Target, a bacterial carbonic anhydrase: MQTIEKLLLENKAWAAEKVIDDPAFFKRLENVQKPEFLWIGCSDSRVPANEITQTLPGEIFVHRNIANLVIEDDVNALSVLEYAVVHLKVKHVIVCGHYNCGGVKAAMTDQSFGIIDGWIKGIKDLYEENRKEIDALENETDRVNRLVEHNVRKQVLTLAKTATIQKTWAREERPHIHGWVYGLKDGLIKQIFSLAPPVKSLDYQVV

Starting binder, a nanobody: EVQLVESGGGLVQAGGSLRLSCVASGIPFDELSVAWYRQPPGNERDWVATILSKSGDYADSVKGRFTVSRDNAKNTLYLQMNSLEPEDTATYYCWDFIRQIWGQGTLVTVSS

A model of the two together, with the target as the first chain:
Amino acid sequence: MQTIEKLLLENKAWAAEKVIDDPAFFKRLENVQKPEFLWIGCSDSRVPANEITQTLPGEIFVHRNIANLVIEDDVNALSVLEYAVVHLKVKHVIVCGHYNCGGVKAAMTDQSFGIIDGWIKGIKDLYEENRKEIDALENETDRVNRLVEHNVRKQVLTLAKTATIQKTWAREERPHIHGWVYGLKDGLIKQIFSLAPPVKSLDYQVV
Amino acid sequence: EVQLVESGGGLVQAGGSLRLSCVASGIPFDELSVAWYRQPPGNERDWVATILSKSGDYADSVKGRFTVSRDNAKNTLYLQMNSLEPEDTATYYCWDFIRQIWGQGTLVTVSS
């Protein structure tokens, strides 16, 4: 039985085990944060970034929301992006969606779900833009999963257009931006799309 | 194949205006993947502006003076530069960040 008290007890056991395995574990993390990755994922409880990539605390800077969206004027996601790219100097930004996503499925229906309707509007628009391709697929699962992939691609492109990314790309060969999709059925990540920073060899010559 | 060609640069007096063009060929214009950059003489490259769905996003140093726009019929992006300052002197480039293609650049010189 999972209780609030059990979560606190498990946390104590986890911390004790970490110290047993590595006495400096928490001391090393106390004053230093140097992740190489920013993860922008879905809030879905089945897709925890560290667990599915076998990474430790301190390795991934994390943001999660419904359907892993990056919206042009969303101060929340944009603040996370700026901190990760400008301050922490991450080398990679990952948008990780997942197949059979509830927010994507909701966007494909006429039902109202309350406040979330405004949040997923961009996904509804994306569905309408790609309706011929998506609706040509034989089964509902394939249609949902194709829109999941379009959604991840859209968020990667939106990231690239941000001032944060464009300013960093002007001077540095980081970050790379990746579009990934996690499979709930098999636990595997599929790489859908990526964008690389400009190659320095394309700098023009001094005249 | 896919090309970006900038034009409209030249010599202009401080306080003046120029409009730069970036003509894209072989690139679908359904969604913009091109941004404006500049490289001042002897200095590092800077981001200038990116066109968004409704408007533009701009570097702090040019905000309020520069405006991006597009003409879908001509596959052309524009950079309207007003109230030019000597610090705006640079070679201006457009860059497709999906295809990793740069234009050749157009030189803007702003004299005092």

The site combines a helical stretch of the target from R153 to R171, strand residues F193 and L195, and the loop from A196 to V199. The nanobody meets it with all three CDR loops and several framework residues. Numbering runs sequentially along each chain, without an antibody scheme. Edits are always in the binder, and residues numbered above 112 are always the target's.

All structures and binding effects here are computed, and however reasonable they look, none has been measured. Each design is built on and compared with the reference, the best design so far, which is initially the starting binder.

What does E31P+F97L do to the complex?

Prediction: The pair destabilizes it. In CDR1, proline cannot keep the salt bridge from E31 to K161. In CDR3, L97 still rests against A160 and K161 but loses the contact phenylalanine made with W169. Either loss could be responsible.

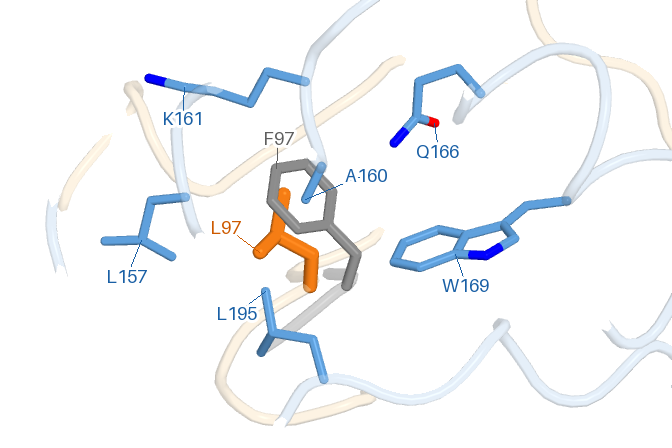
F97L near target A160, K161 and W169, with the old side chain gray, the new one orange and target residues blue, as in all close-ups. Each close-up shows one of several predicted models, with close polar atoms joined by dashes; the discussion ignores those that don't recur across predictions.

How does S55G+D57T fare?

Prediction: These CDR2 edits stabilize the complex and become the reference. Position 55 has no lasting target contact either way. D57 hydrogen-bonded to the backbone of A163, whereas T57 only grazes K161 and A163. The contacts do not explain the gain.

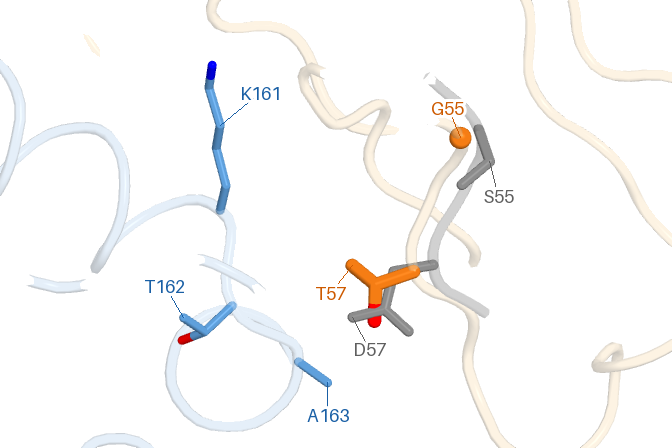
S55G and D57T beside target K161, T162 and A163.

What follows from L52P+F97W?

Prediction: The complex is destabilized. W97 keeps the contacts of F97 and adds Q166 and L195. In CDR2, however, proline gives up the packing of L52 against K161 and target E72, and binder S53 loses its hydrogen bond to that glutamate. The damage in CDR2 may outweigh anything the larger ring offers.

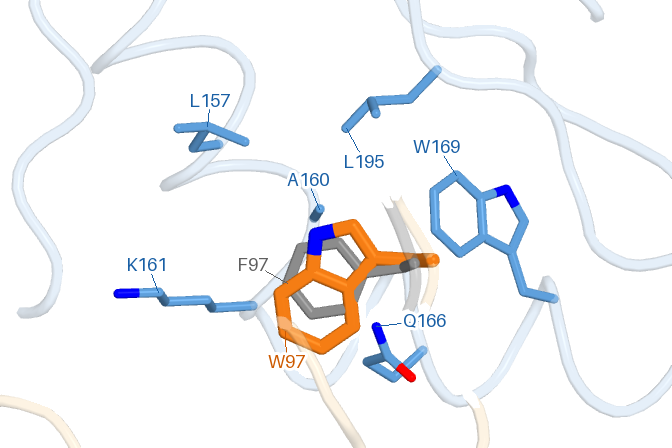
F97W among target A160, K161, Q166, W169 and L195.

What is the effect of E31D+T50Y?

Prediction: It strongly destabilizes the complex. In the current reference E31 pairs with R153, and the shorter aspartate loses that salt bridge. Y50 in CDR2 lies against K161 as threonine did, but binder L52 loses K161 and S53 loses its hydrogen bond to target E72. The bulky ring may be crowding its own loop.

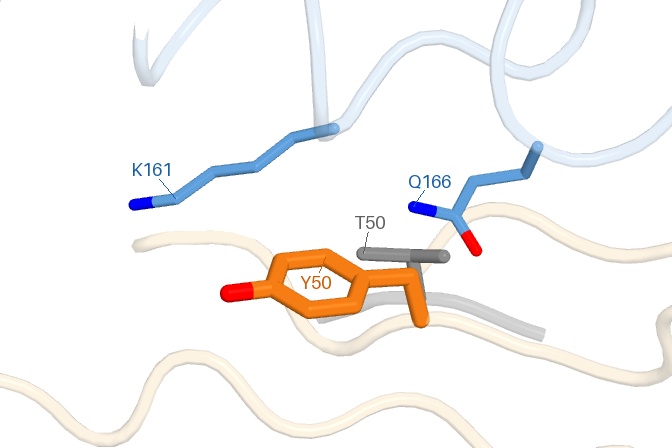
T50Y beside target K161 and Q166.

How does the complex respond to T50D+I51Y?

Prediction: It is greatly destabilized, and no reliable binding arrangement emerges. T50 packed against K161, while its CDR2 neighbor I51 only brushed it. Aspartate might seem a natural partner for lysine, but burying a charge is costly. Without a trustworthy structure, that explanation remains a guess.

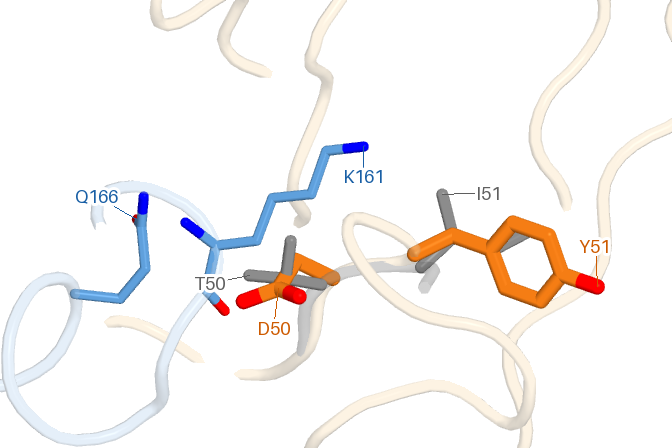
T50D and I51Y near target K161 and Q166, with the variant laid onto the reference pose.

What happens with W95L+F97S?

Prediction: This CDR3 pair destabilizes the complex severely. W95 spanned W169, P197 and P198, whereas leucine reaches only P198. S97 gains a hydrogen bond to Q166 but abandons A160, K161 and W169. One polar bond seems a poor exchange for so much nonpolar packing.

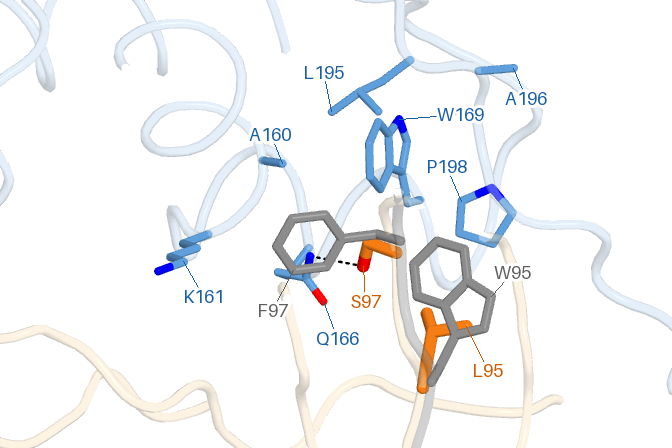
W95L and F97S near target Q166, W169 and P198.

Where does L52I+F97N leave the complex?

Prediction: It ends up far less stable. I52 keeps target E72 but loses K161, and the small, polar N97 holds only A160. Although unedited, binder W95 also loses W169 and P197, which suggests that positions 95 and 97 support each other against this hydrophobic patch.

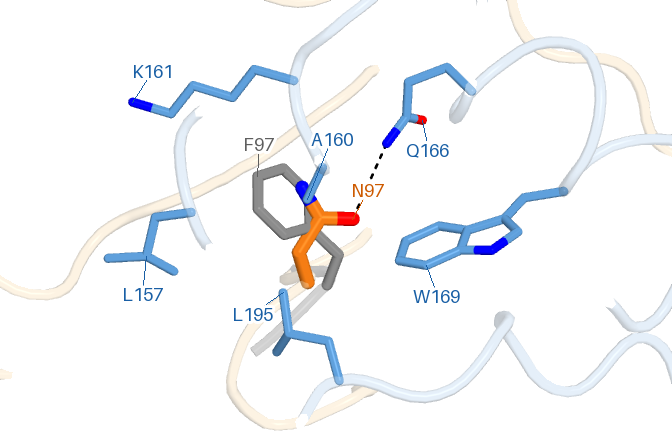
F97N near target A160, K161 and W169.

What does W95F+F97Y do?

Prediction: Destabilization is large, although both positions stay aromatic. Y97 retains the contacts of phenylalanine with A160, K161 and W169. F95, like leucine before it, touches only P198. Tryptophan's double ring seems necessary to span the patch, though tyrosine's added hydroxyl may carry its own cost.

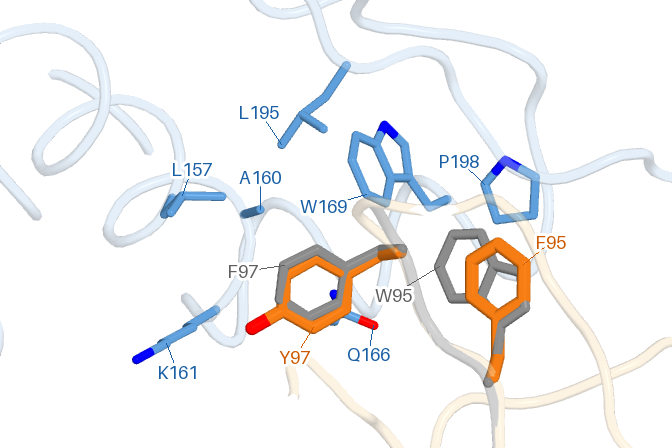
W95F and F97Y near target A160, K161, W169 and P198.

How does S53G+F97M compare?

Prediction: It stabilizes the complex and takes over as the reference. G53 in CDR2 gives up serine's hydrogen bonds to target E72, and M97 packs on A160 and W169 without K161. Elsewhere in the binder, T57 gains a hydrogen bond to the K161 backbone, L52 reaches T158 and W102 meets P198. Flexible methionine may fit the patch well, or glycine may let CDR2 settle; the pair cannot separate these explanations.

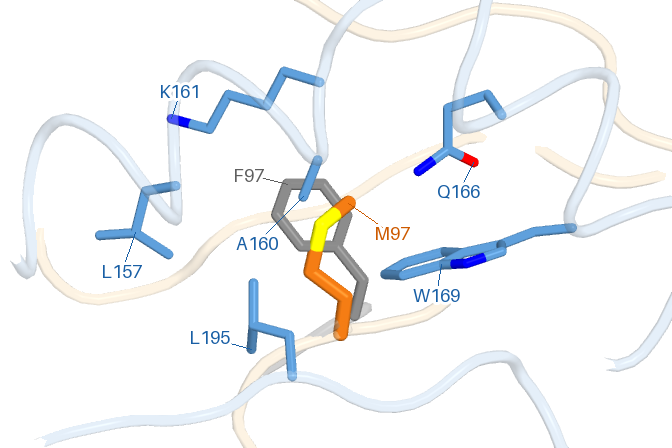
F97M near target A160, K161 and W169.

What comes of T50Q+L52N?

Prediction: A sharp destabilization. Q50 still contacts K161, but N52 only skims target E72, where leucine packed against it, T158 and K161. Binder T57 loses its hydrogen bond and M97 loses W169. Lysine has a long hydrocarbon stem, which these polar amides probably cover less well.

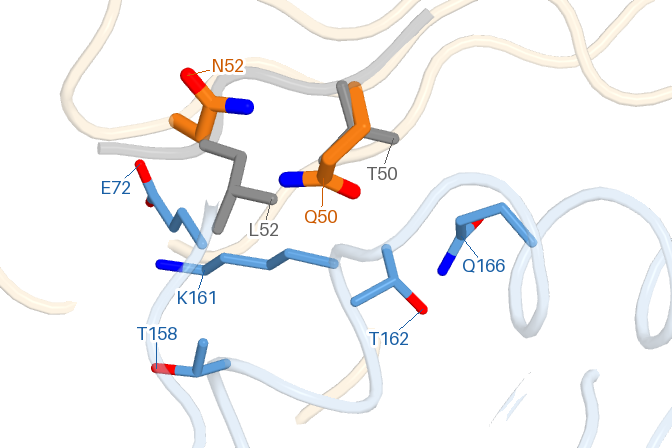
T50Q and L52N near target E72, T158 and K161.

What is the result of G53A+T57V?

Prediction: The complex is strongly destabilized. A53 loses glycine's faint contact with target E72. Valine resembles threonine in shape and still touches A163, but it has no hydroxyl, and the hydrogen bond to the K161 backbone disappears. That loss plausibly matters, and binder L52, W95 and M97 also shed contacts.

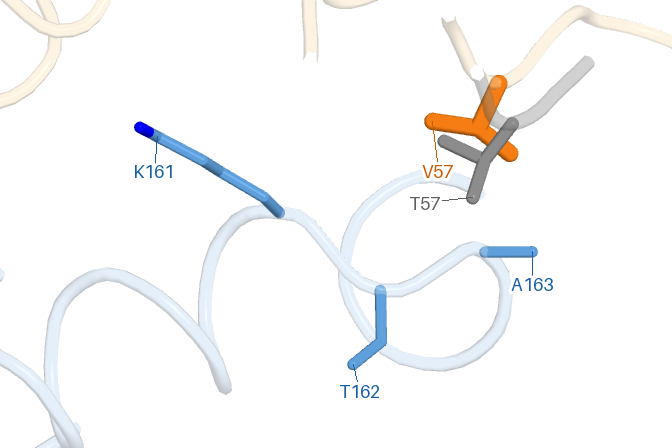
T57V beside target K161, T162 and A163.

How does K54R+W95F perform?

Prediction: It destabilizes the complex. Neither lysine nor arginine at CDR2 position 54 holds a steady target contact. F95 again keeps P198 while losing W169 and P197, making the smaller ring the likelier cause.

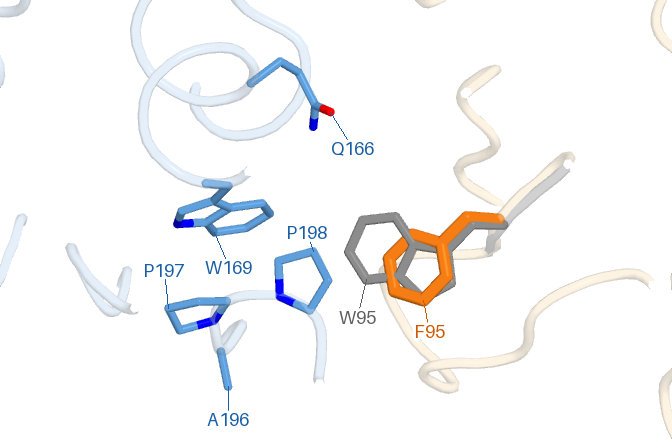
W95F near target W169, P197 and P198.

What about I51W+G53N?

Prediction: Stability is essentially unchanged, and the reference stays. W51 brushes K161 as lightly as isoleucine did. N53 hydrogen-bonds to target E72, K154 and T158, where glycine had almost no contact. These bonds may merely replace bonds to water, or the tryptophan may cancel their benefit.

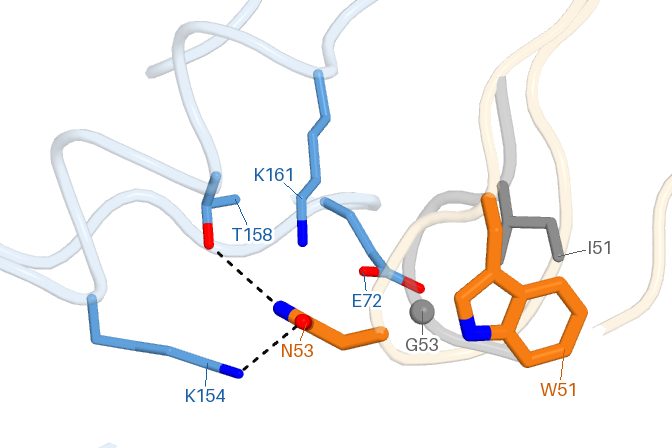
I51W and G53N near target E72, K154, T158 and K161.

What does F29A+L52V bring?

Prediction: The complex is stabilized, and this design becomes the reference. CDR1 position 29 has no steady target contact before or after. V52 keeps K161 but releases T158 and target E72. Binder T57 now also packs on K161, while framework E44 meets R171 and R45 hydrogen-bonds to the A170 backbone, although binder D60 loses a salt bridge to K167. A slight reseating of the nanobody may explain the gain, but neither edit can be credited alone.

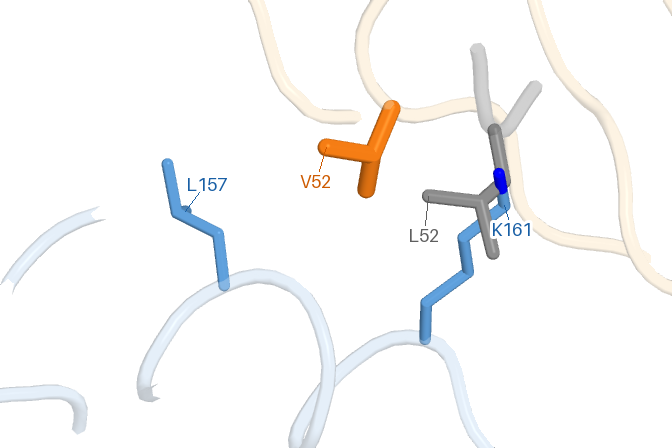
L52V near target L157 and K161, with the old binder laid onto the new pose.

How does S33Y+V52I turn out?

Prediction: It destabilizes the complex substantially. In CDR1, Y33 packs on L157, which serine only grazed, and I52 keeps valine's contact with K161. Binder W47 and T50 gain hydrogen bonds to Q166, but T50 loses K161, M97 loses W169 and R45 loses its bond to A170. The added bulk may disturb the fit across the site.

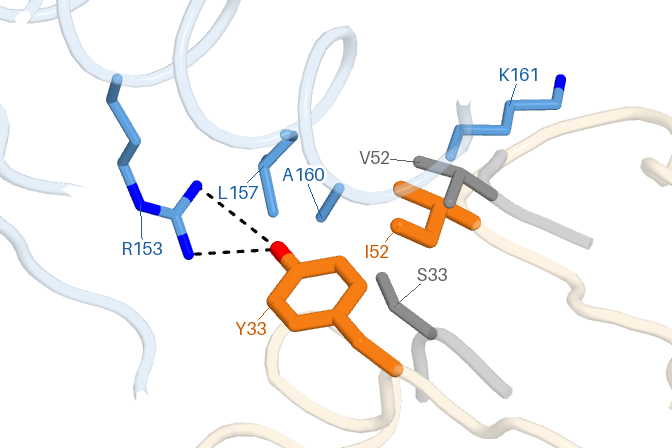
S33Y and V52I near target L157 and K161.

What happens under T57I+I98S?

Prediction: The complex becomes much less stable. I57 lies against A163 and Q166, without threonine's packing on K161 or its hydrogen bond to that backbone. In CDR3, S98 keeps L157 but loses isoleucine's contact with F193. The nanobody shifts, and framework Y37 loses Q166 and A170. New hydrogen bonds form elsewhere, apparently without making up the deficit.

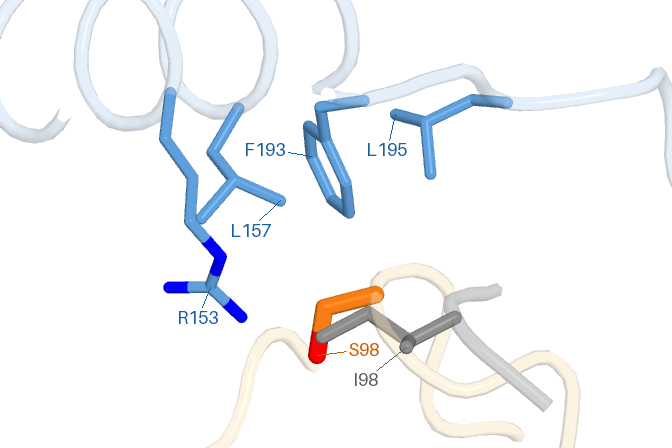
I98S near target L157 and F193.

What is the effect of A35H+T50D?

Prediction: It heavily destabilizes the complex, leaving no dependable model of the bound state. A35, at the end of CDR1, lay just within reach of Q166, and T50 packed on K161. Histidine may be too large here, but both designs containing D50 lose a credible pose, which casts suspicion on the aspartate.

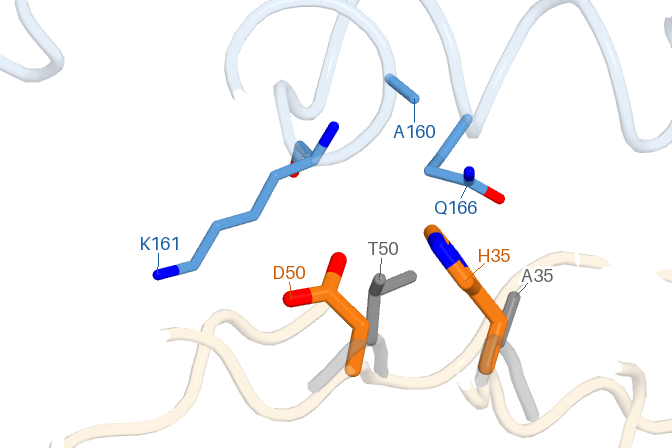
A35H and T50D near target K161 and Q166, with the variant laid onto the reference pose.

The best design overall carries F29A+L52V+S53G+S55G+D57T+F97M. It is predicted to form a far more stable complex than the starting binder, with a confidently modelled interface.

Final sequence: EVQLVESGGGLVQAGGSLRLSCVASGIPADELSVAWYRQPPGNERDWVATIVGKGGTYADSVKGRFTVSRDNAKNTLYLQMNSLEPEDTATYYCWDMIRQIWGQGTLVTVSS

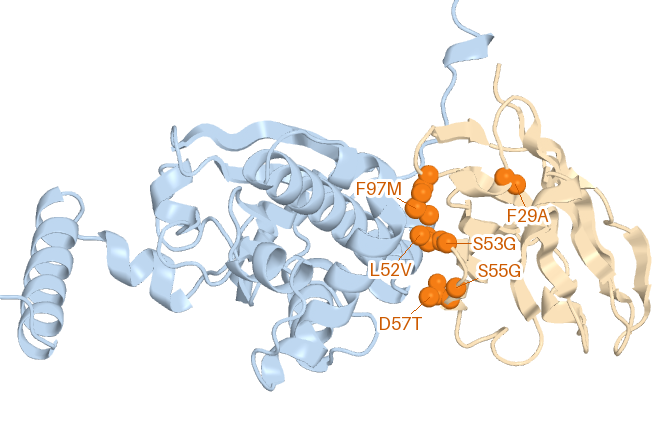
The final complex, with the target pale blue, the binder pale orange and side chains that differ from the start as orange spheres.

For this target, the predictions favor a hydrophobic CDR3: W95 across W169, P197 and P198, flexible M97 against A160 and W169, and I98 on L157 and F193. Around K161 they favor compact, uncharged CDR2 residues, with T50 and V52 covering the lysine and T57 supplying a hydroxyl to its backbone. The unedited framework completes the interface. Y37 hydrogen-bonds to Q166, W47 lies along A163, Q166 and K167, acidic E44 and D46 pair with R171, and W102 rests on P198.

The predictions argue against a smaller side chain at binder position 95, small polar ones at 97 or 98, charge or bulk at 50, proline or asparagine at 52, and purely hydrophobic replacements for T57. Because every edit came paired, these preferences are inferences, firmest where they recur. Extra hydrogen bonds are not enough on their own, and the favored designs keep the hydrophobic patch at W169 covered while fitting closely around K161.